# Designing a minibinder for the acetylase RimI

The binder covers a patch of the Lachnospiraceae ribosomal protein S18 acetylase RimI made up of an exposed β-strand edge, the helix beside it, the N-terminus and nearby loops. It is a 65-residue minibinder that lays its third strand along that edge and its second strand against the helix. All structures and changes in binding described here come from computation, not experiment.

Target sequence: MTADDYEGVAGLWHTIKGFAIRSIDDSYEGVAKFLRRNPTTSVVARYKGEVVGAILCGHDGRRGCLYHVCVREDMRRKGIGKAMVVKCMEALKAEEISKVSLIAFTKNDVGNAFWKEIGWTERLDLNYYDFTLNTENIVRFNS

Starting binder sequence: MDQIDELLDLLESEDLEGLTIETAGGLVFFFIRKKDGRLHVYIFDEEEAREFFRRLARRRRRRRR

This is the structural model for those sequences.
């Protein structure tokens, strides 16, 4: 995945009901910045010339993280999501990263079932804390 | 240029580091690693995958070997 894929990837994001889009992070400039720091670990999947799946994947030299894991609705349940996640994990492993994680909404039943199905571990023994550093990074949820 | 020709051009380029092919759910997955470490996935149905191999064979014959 490169910044040249942004139009297709962002287009996919906007088709996914309930997807959270953040005005700074998910702008072209925000994604380009992410890909400059993490040039080898993100994945784009194409079918008939269209973007049908994408993962923003990065690391800080210690842990990997996945963002915006998605497959176009009509292309789900065909192994695309699993295939993309496996390739992200292989890319992280090649950079000597020992663990990858993600954060999912608890009400995302489909997404949470997917992670369990492919063998990821749900952590019930942790608290998650965040702090907003830039209030201009406004979240919008797709209807 | 269609997705098959894009993949064939990439296979002939100096940018390719690796290619793996997997099947699942009636689809054929082409996993492409470029020399800069970037990863792309091309997904074909069975007919497109057969056409890819037919075009690959034609390109090899044109190389007059």

Each design mutates the incumbent, the best binder so far, and is compared with it. Mutations are always in the binder.

## 1. A24D, F31Q and D45W

In the starting binder, A24 on the first strand grazes target K78, F31 on the second lies against target A83 and K87, and loop residue D45 forms a salt bridge with target K48.

The triple mutant is predicted to bind much more weakly, and no reliable complex emerges. Losing an aromatic contact or a charge pair could each be costly, but the three effects cannot be separated. The starting binder remains the incumbent.

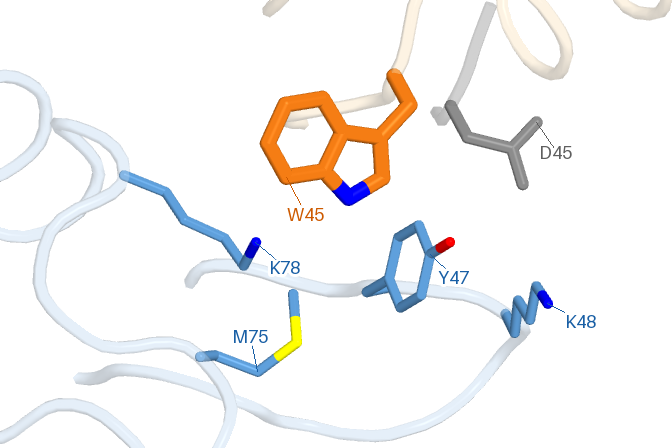
D45W near target Y47, K48, M75 and K78, with the old side chain in gray, the new one in orange and target residues in blue. These views use one predicted model apiece and draw its polar contacts as dashes; only those that persist from model to model count as bonds in the text.

## 2. L27K

Binder L27, on the second strand, rests against target K78. With lysine here, predicted binding is far weaker, and the mutation is dropped. The binder's placement becomes uncertain. Leucine probably suits the hydrocarbon stem of K78, whereas a second lysine would bring two positive charges together.

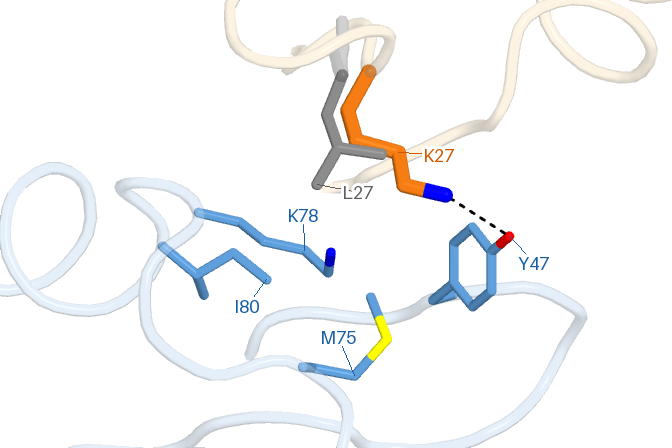
L27K with target Y47, M75, K78 and I80.

## 3. F53Y

F53 belongs to the binder's second helix and has no lasting contact with the target. Tyrosine leaves predicted binding essentially unchanged. It makes no steady contact either, so the added hydroxyl seems to have nothing to engage. F53 stays.

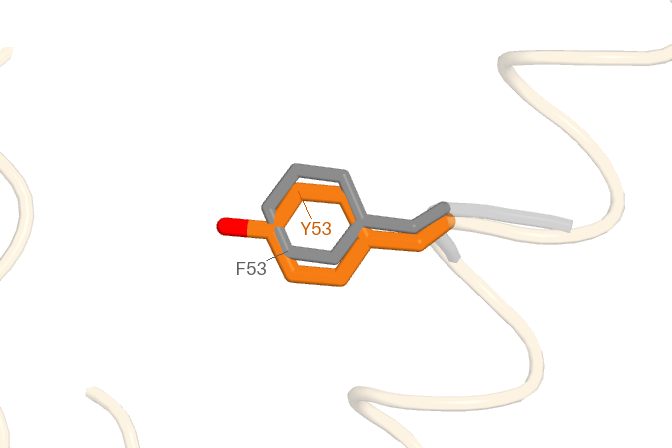
F53Y, with no target residue near enough to draw.

## 4. D45Q

This design changes only binder D45, the loop residue paired with target K48. The mutation is predicted to diminish binding and is not kept. No dependable pose is found. Glutamine can hydrogen-bond but carries no charge, which suggests that the attraction to K48 helps hold this end of the interface.

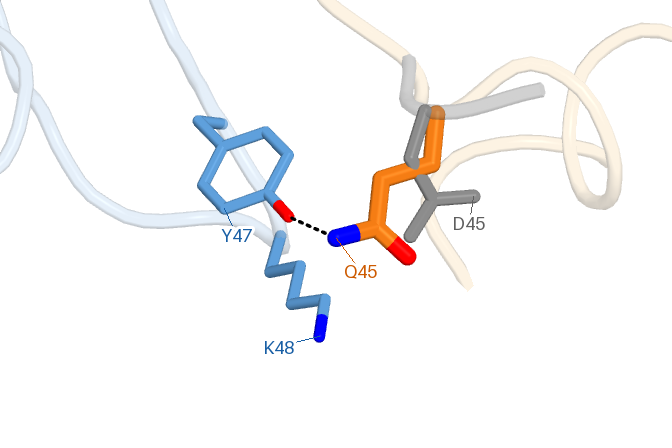
D45Q beside target Y47 and K48.

## 5. Q3N

Q3, in the binder's first helix, leans on target Y47 and hydrogen-bonds to the backbone of target G49. Predicted binding is about the same with asparagine, so Q3 is retained.

The shorter amide simply touches G49. Elsewhere, binder L39 and V41 lose backbone hydrogen bonds to target M1 and V44, respectively, and L39 leaves target V43. The contacts do not explain why these losses cost so little.

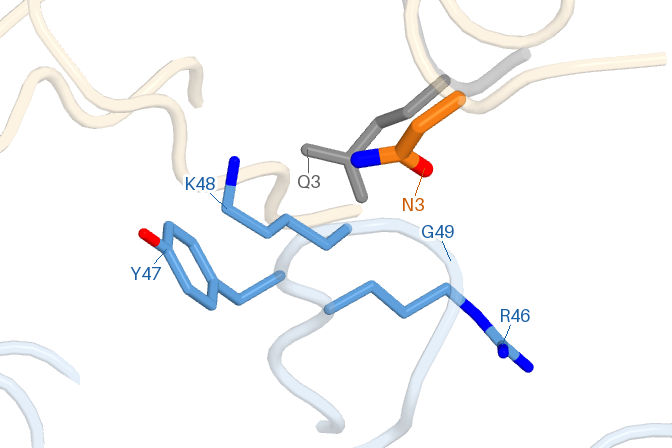
Q3N with target R46, Y47, K48 and G49.

## 6. I43Y

On the binder's third strand, I43 shares a backbone hydrogen bond with target R46 and fits against target Y47 and I80. The tyrosine variant is predicted to bind far more weakly and is discarded. It has no convincing pose. The ring is probably too large for the space between Y47 and I80, and could pry the paired strands apart.

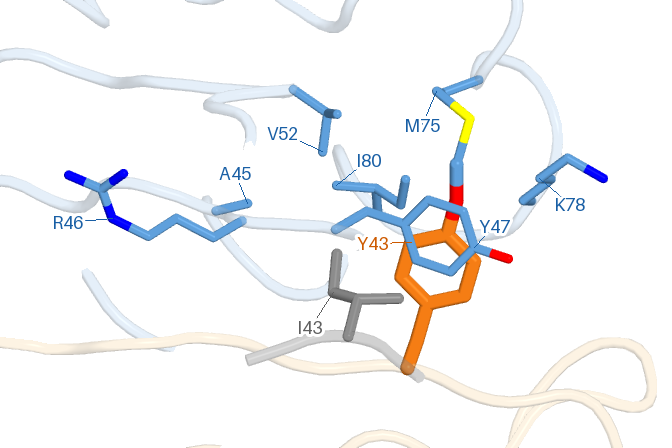
I43Y among target A45, R46, Y47, V52, M75, K78 and I80.

## 7. Q3R, G37P and D45N

Binder Q3 contacts target Y47 and G49, G37 at the start of the third strand brushes target T40, and D45 pairs with target K48. Together these mutations are predicted to diminish binding sharply, and none is carried forward.

The complex cannot be modelled with confidence. Asparagine removes the charge facing K48, proline restricts a flexible backbone, and arginine adds bulk and positive charge. Any of them could contribute.

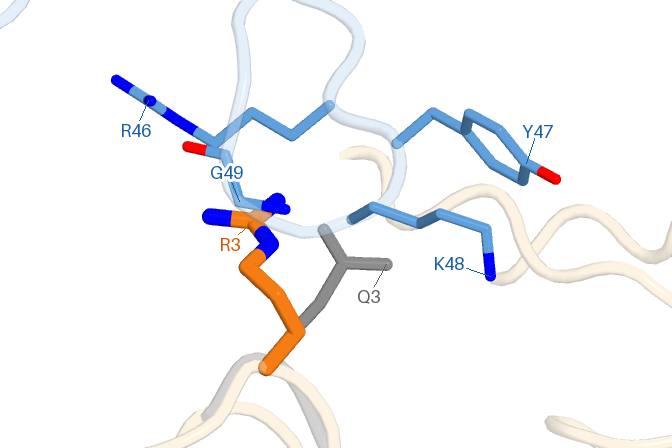
Q3R, laid onto the incumbent's pose, with target R46, Y47, K48 and G49.

## 8. V41I

Binder V41 sits in the middle of the third strand, where it forms backbone hydrogen bonds with target V44 and R46 and touches target A45. With isoleucine, the design is predicted to bind more tightly and becomes the incumbent.

I41 keeps those contacts and also reaches target V43 and M84, while binder L39 gives up its contact with V43. The extra carbon likely fills hydrophobic space between the target's strand and helix, while preserving the β-branching that favors a strand.

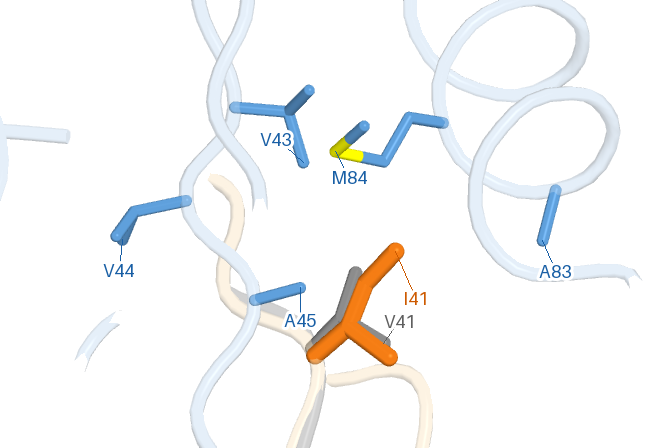
V41I with target V43, V44, A45, A83 and M84.

## 9. F31W

Binder F31 covers A83 and K87 on the target helix. Predicted binding is much weaker with tryptophan, so phenylalanine stays. No trustworthy pose remains to inspect. Since both residues are aromatic, the likely difficulty is fitting the larger double ring against the helix.

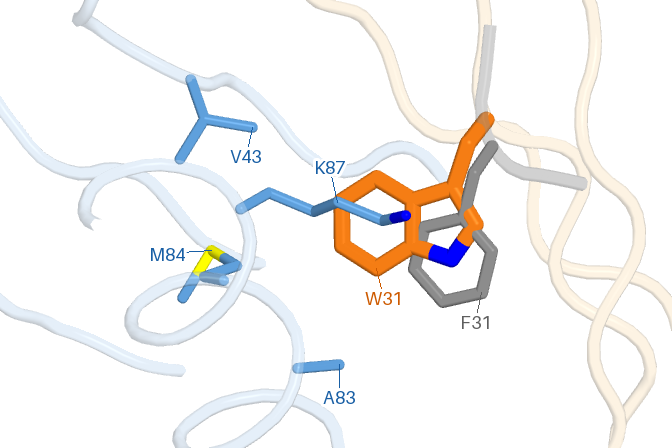
F31W near target V43, A83, M84 and K87.

## 10. I41K

The incumbent's I41 nestles against target V43, A45 and M84 while its backbone pairs with target V44 and R46. Lysine is predicted to diminish binding greatly and is rejected. The binder no longer settles into a clear position, probably because a charge would be buried among nonpolar side chains with no acid to balance it.

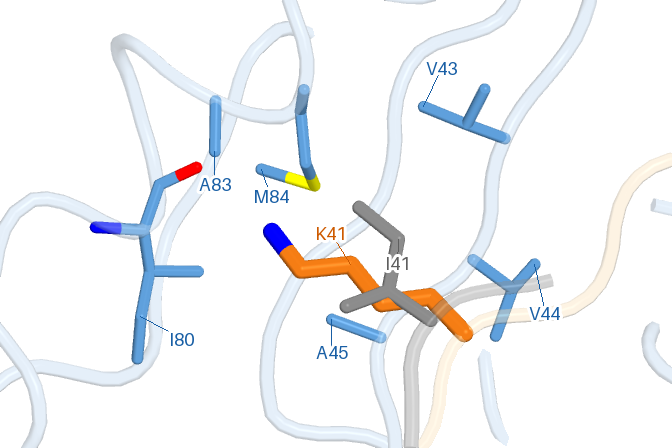
I41K among target V43, V44, A45, I80, A83 and M84.

## 11. R58E

R58, in the binder's second helix, makes no consistent target contact. Reversing its charge has little effect on predicted binding, and the incumbent stands. E58 also stays clear of the target, although binder L39 regains its contact with target V43. This position appears to lie outside the interface.

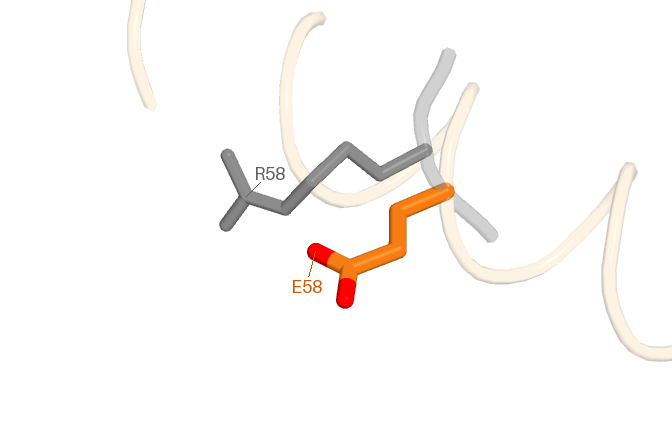
R58E, with no target residue in drawing range.

## 12. I43V

Binder I43 lies against target Y47 and I80 and pairs through its backbone with target R46. The valine variant is predicted to bind about as tightly as the incumbent and is not adopted at this step.

V43 keeps the backbone bond and the Y47 contact but trades I80 for R46, which binder H40 now touches too. Set beside the tyrosine result, this suggests a site suited to compact, branched side chains.

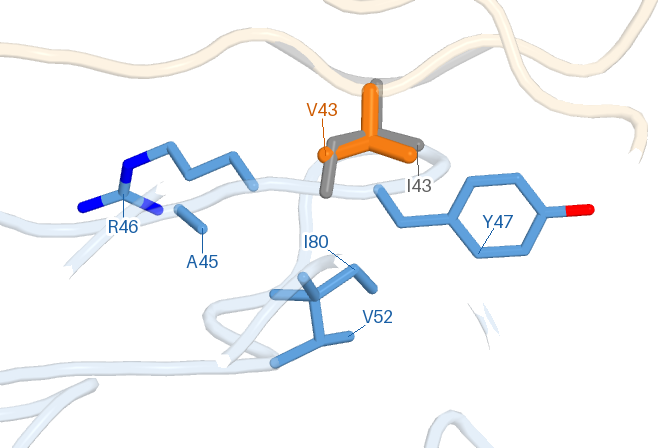
I43V with target A45, R46, Y47, V52 and I80.

## 13. D36Y

D36, in the loop before the binder's third strand, only skims target T40. Predicted binding hardly changes with tyrosine, and D36 remains. The ring lightly brushes target P39 and T40, and binder L39 picks up target T41 and V43. The loop position seems too peripheral for a large side chain to bury much surface.

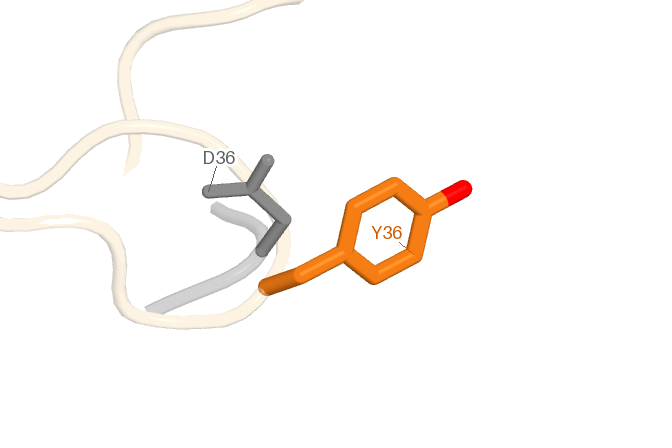
D36Y, with no target residue close enough to show.

## 14. L39Q

On the third strand, binder L39 has a backbone hydrogen bond to target M1 and rests on target K87. Glutamine is predicted to boost binding, making this design the incumbent, with both V41I and L39Q.

Q39 still lies against K87 and now hydrogen-bonds to its backbone, though the M1 bond is gone. Binder R38 gains a hydrogen bond to the backbone of target P39, while binder H40 and I41 lose contact with target V44 and V43, respectively. A neutral amide plausibly suits this spot because it can both pack and satisfy exposed backbone groups.

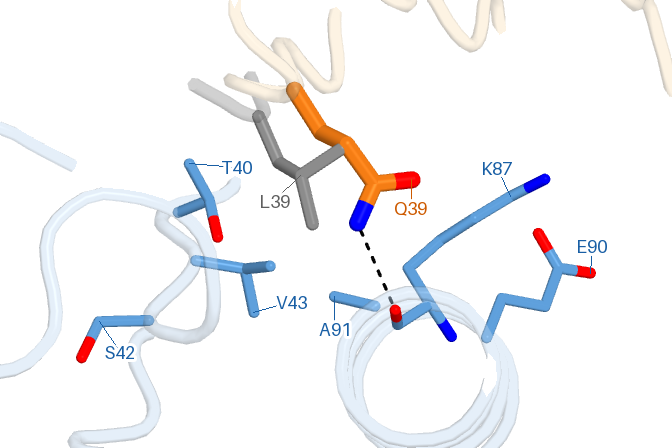
L39Q with target T40, S42, V43, K87, E90 and A91.

## 15. G37T

Binder G37 makes only glancing contact with target T40. With threonine, the design is predicted to bind much more weakly, so glycine is kept.

T37 sits against T40, binder Q39 pairs with the backbone of target M1, and binder I41 touches target V43 again. Binder R38 loses its hydrogen bond to target P39. These shifts do not account for so large a drop. Glycine may permit a backbone shape at the start of the strand that threonine resists.

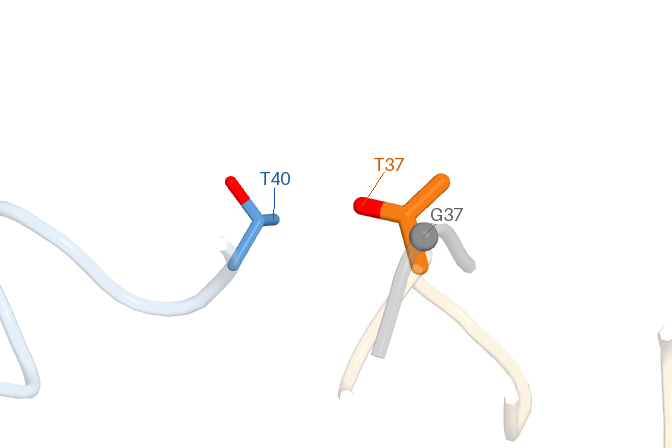
G37T beside target T40.

## 16. F29V, Q39E and I41M

Binder F29, on the second strand, spans target G79, I80 and A83. Q39 touches and hydrogen-bonds to target K87, and I41 contacts target A45 and M84 while pairing with the R46 backbone. Predicted binding is far weaker for this combination, and the incumbent is unchanged.

V29 has no steady hold on the target. E39 swaps the hydrogen bond for a salt bridge with K87 but sits near the like charge of target E90. M41 keeps the isoleucine's contacts. Lost aromatic packing and repulsion are both plausible causes, though no mutation is isolated.

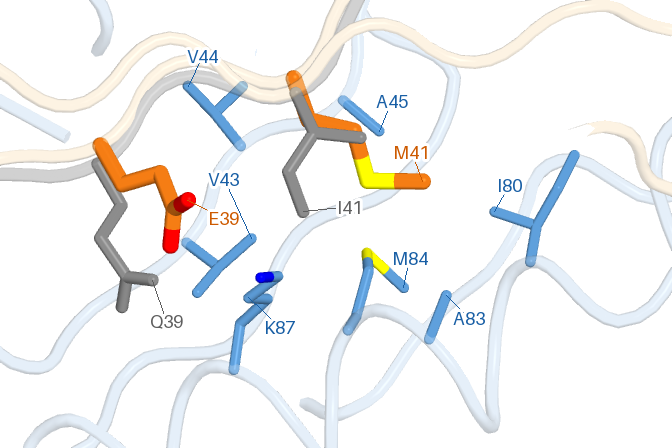
I41M and Q39E with target V43, V44, A45, I80, A83, M84 and K87.

## 17. R38D

R38, on the binder's third strand, touches target T2 and P39 and hydrogen-bonds to the P39 backbone. Aspartate leaves predicted binding roughly level, and the incumbent holds.

D38 contacts target M1 and T2 and hydrogen-bonds to the M1 backbone, but approaches the negative charge of target D5. Binder Q39 exchanges its hydrogen bond to K87 for bonds to the target backbone at M1 and T40, and binder H40 touches target V44. The gains and losses seem to cancel.

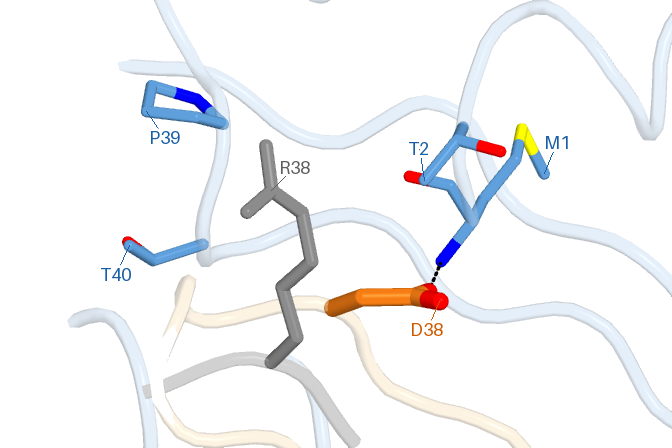
R38D with target M1, T2, P39 and T40.

## 18. R38D, H40R and I43V

All three positions lie on the binder's third strand. R38 contacts target T2 and P39, H40 has no stable partner, and I43 meets target R46, Y47 and I80. This design is predicted to bind more tightly and replaces the incumbent.

D38 again engages M1 and T2 near D5. R40 forms a salt bridge with D5 and rests on target V44, despite the nearby positive charge of R46. Binder V43 keeps the isoleucine's contacts, and Q39 adds hydrogen bonds to the target backbone at M1, T41 and S42.

R40 may offset the repulsion between binder D38 and target D5. R38D and I43V each changed little alone, but H40R is never tested singly, so the predicted gain belongs to the combination.

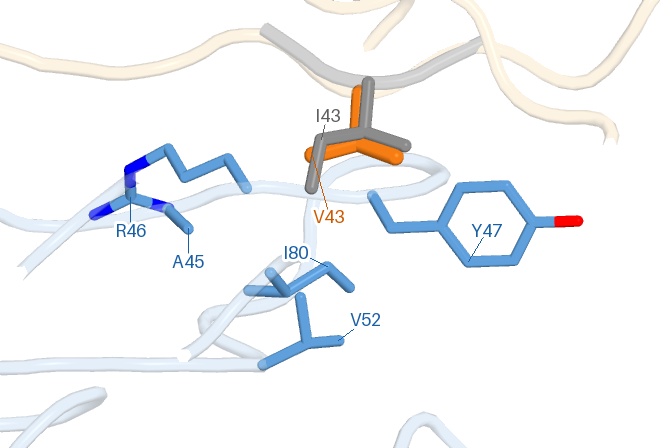
I43V alongside target A45, R46, Y47, V52 and I80.

## What the target wants from a binder

The best design is design 18, which carries R38D, L39Q, H40R, V41I and I43V. Its interface is modelled with confidence, and it is predicted to bind much more tightly than the starting binder.

Final binder sequence: MDQIDELLDLLESEDLEGLTIETAGGLVFFFIRKKDGDQRIYVFDEEEAREFFRRLARRRRRRRR

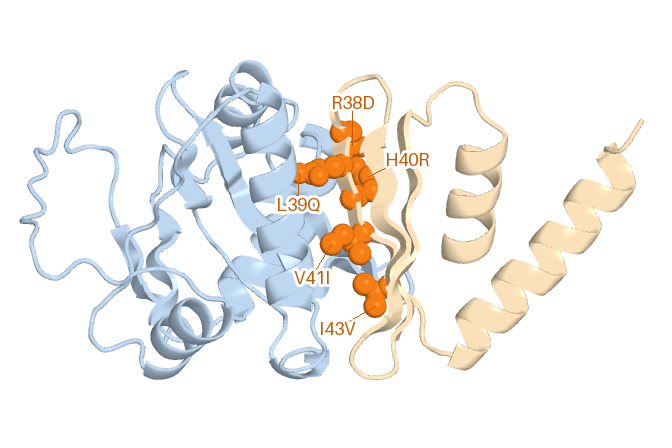
The final complex, with the target in pale blue, the binder in pale orange and side chains that differ from the start as orange spheres.

The predictions favor a binder strand that pairs with the target backbone at V44 and R46 and carries closely fitting hydrophobic side chains. Isoleucine is preferred at binder position 41, facing target V43, A45 and M84, and isoleucine or valine serves at 43, beside target Y47 and I80. On the second strand, the best design keeps L27, F29 and F31 over the target's K78 to K87 stretch.

Polar residues are favored at the ends of the interface: glutamine at binder position 39 to bond with the target backbone, and aspartate at 45 opposite target K48, which binder E48 also engages. D38 and R40 near the target's N-terminus are supported as a set with binder V43.

The predictions argue against lysine at binder positions 27 and 41, oversized rings at 31 and 43, loss of the charge at 45, and replacing G37 with threonine. The mutations tried at 3 (asparagine alone), 36, 53 and 58 make little difference to predicted binding.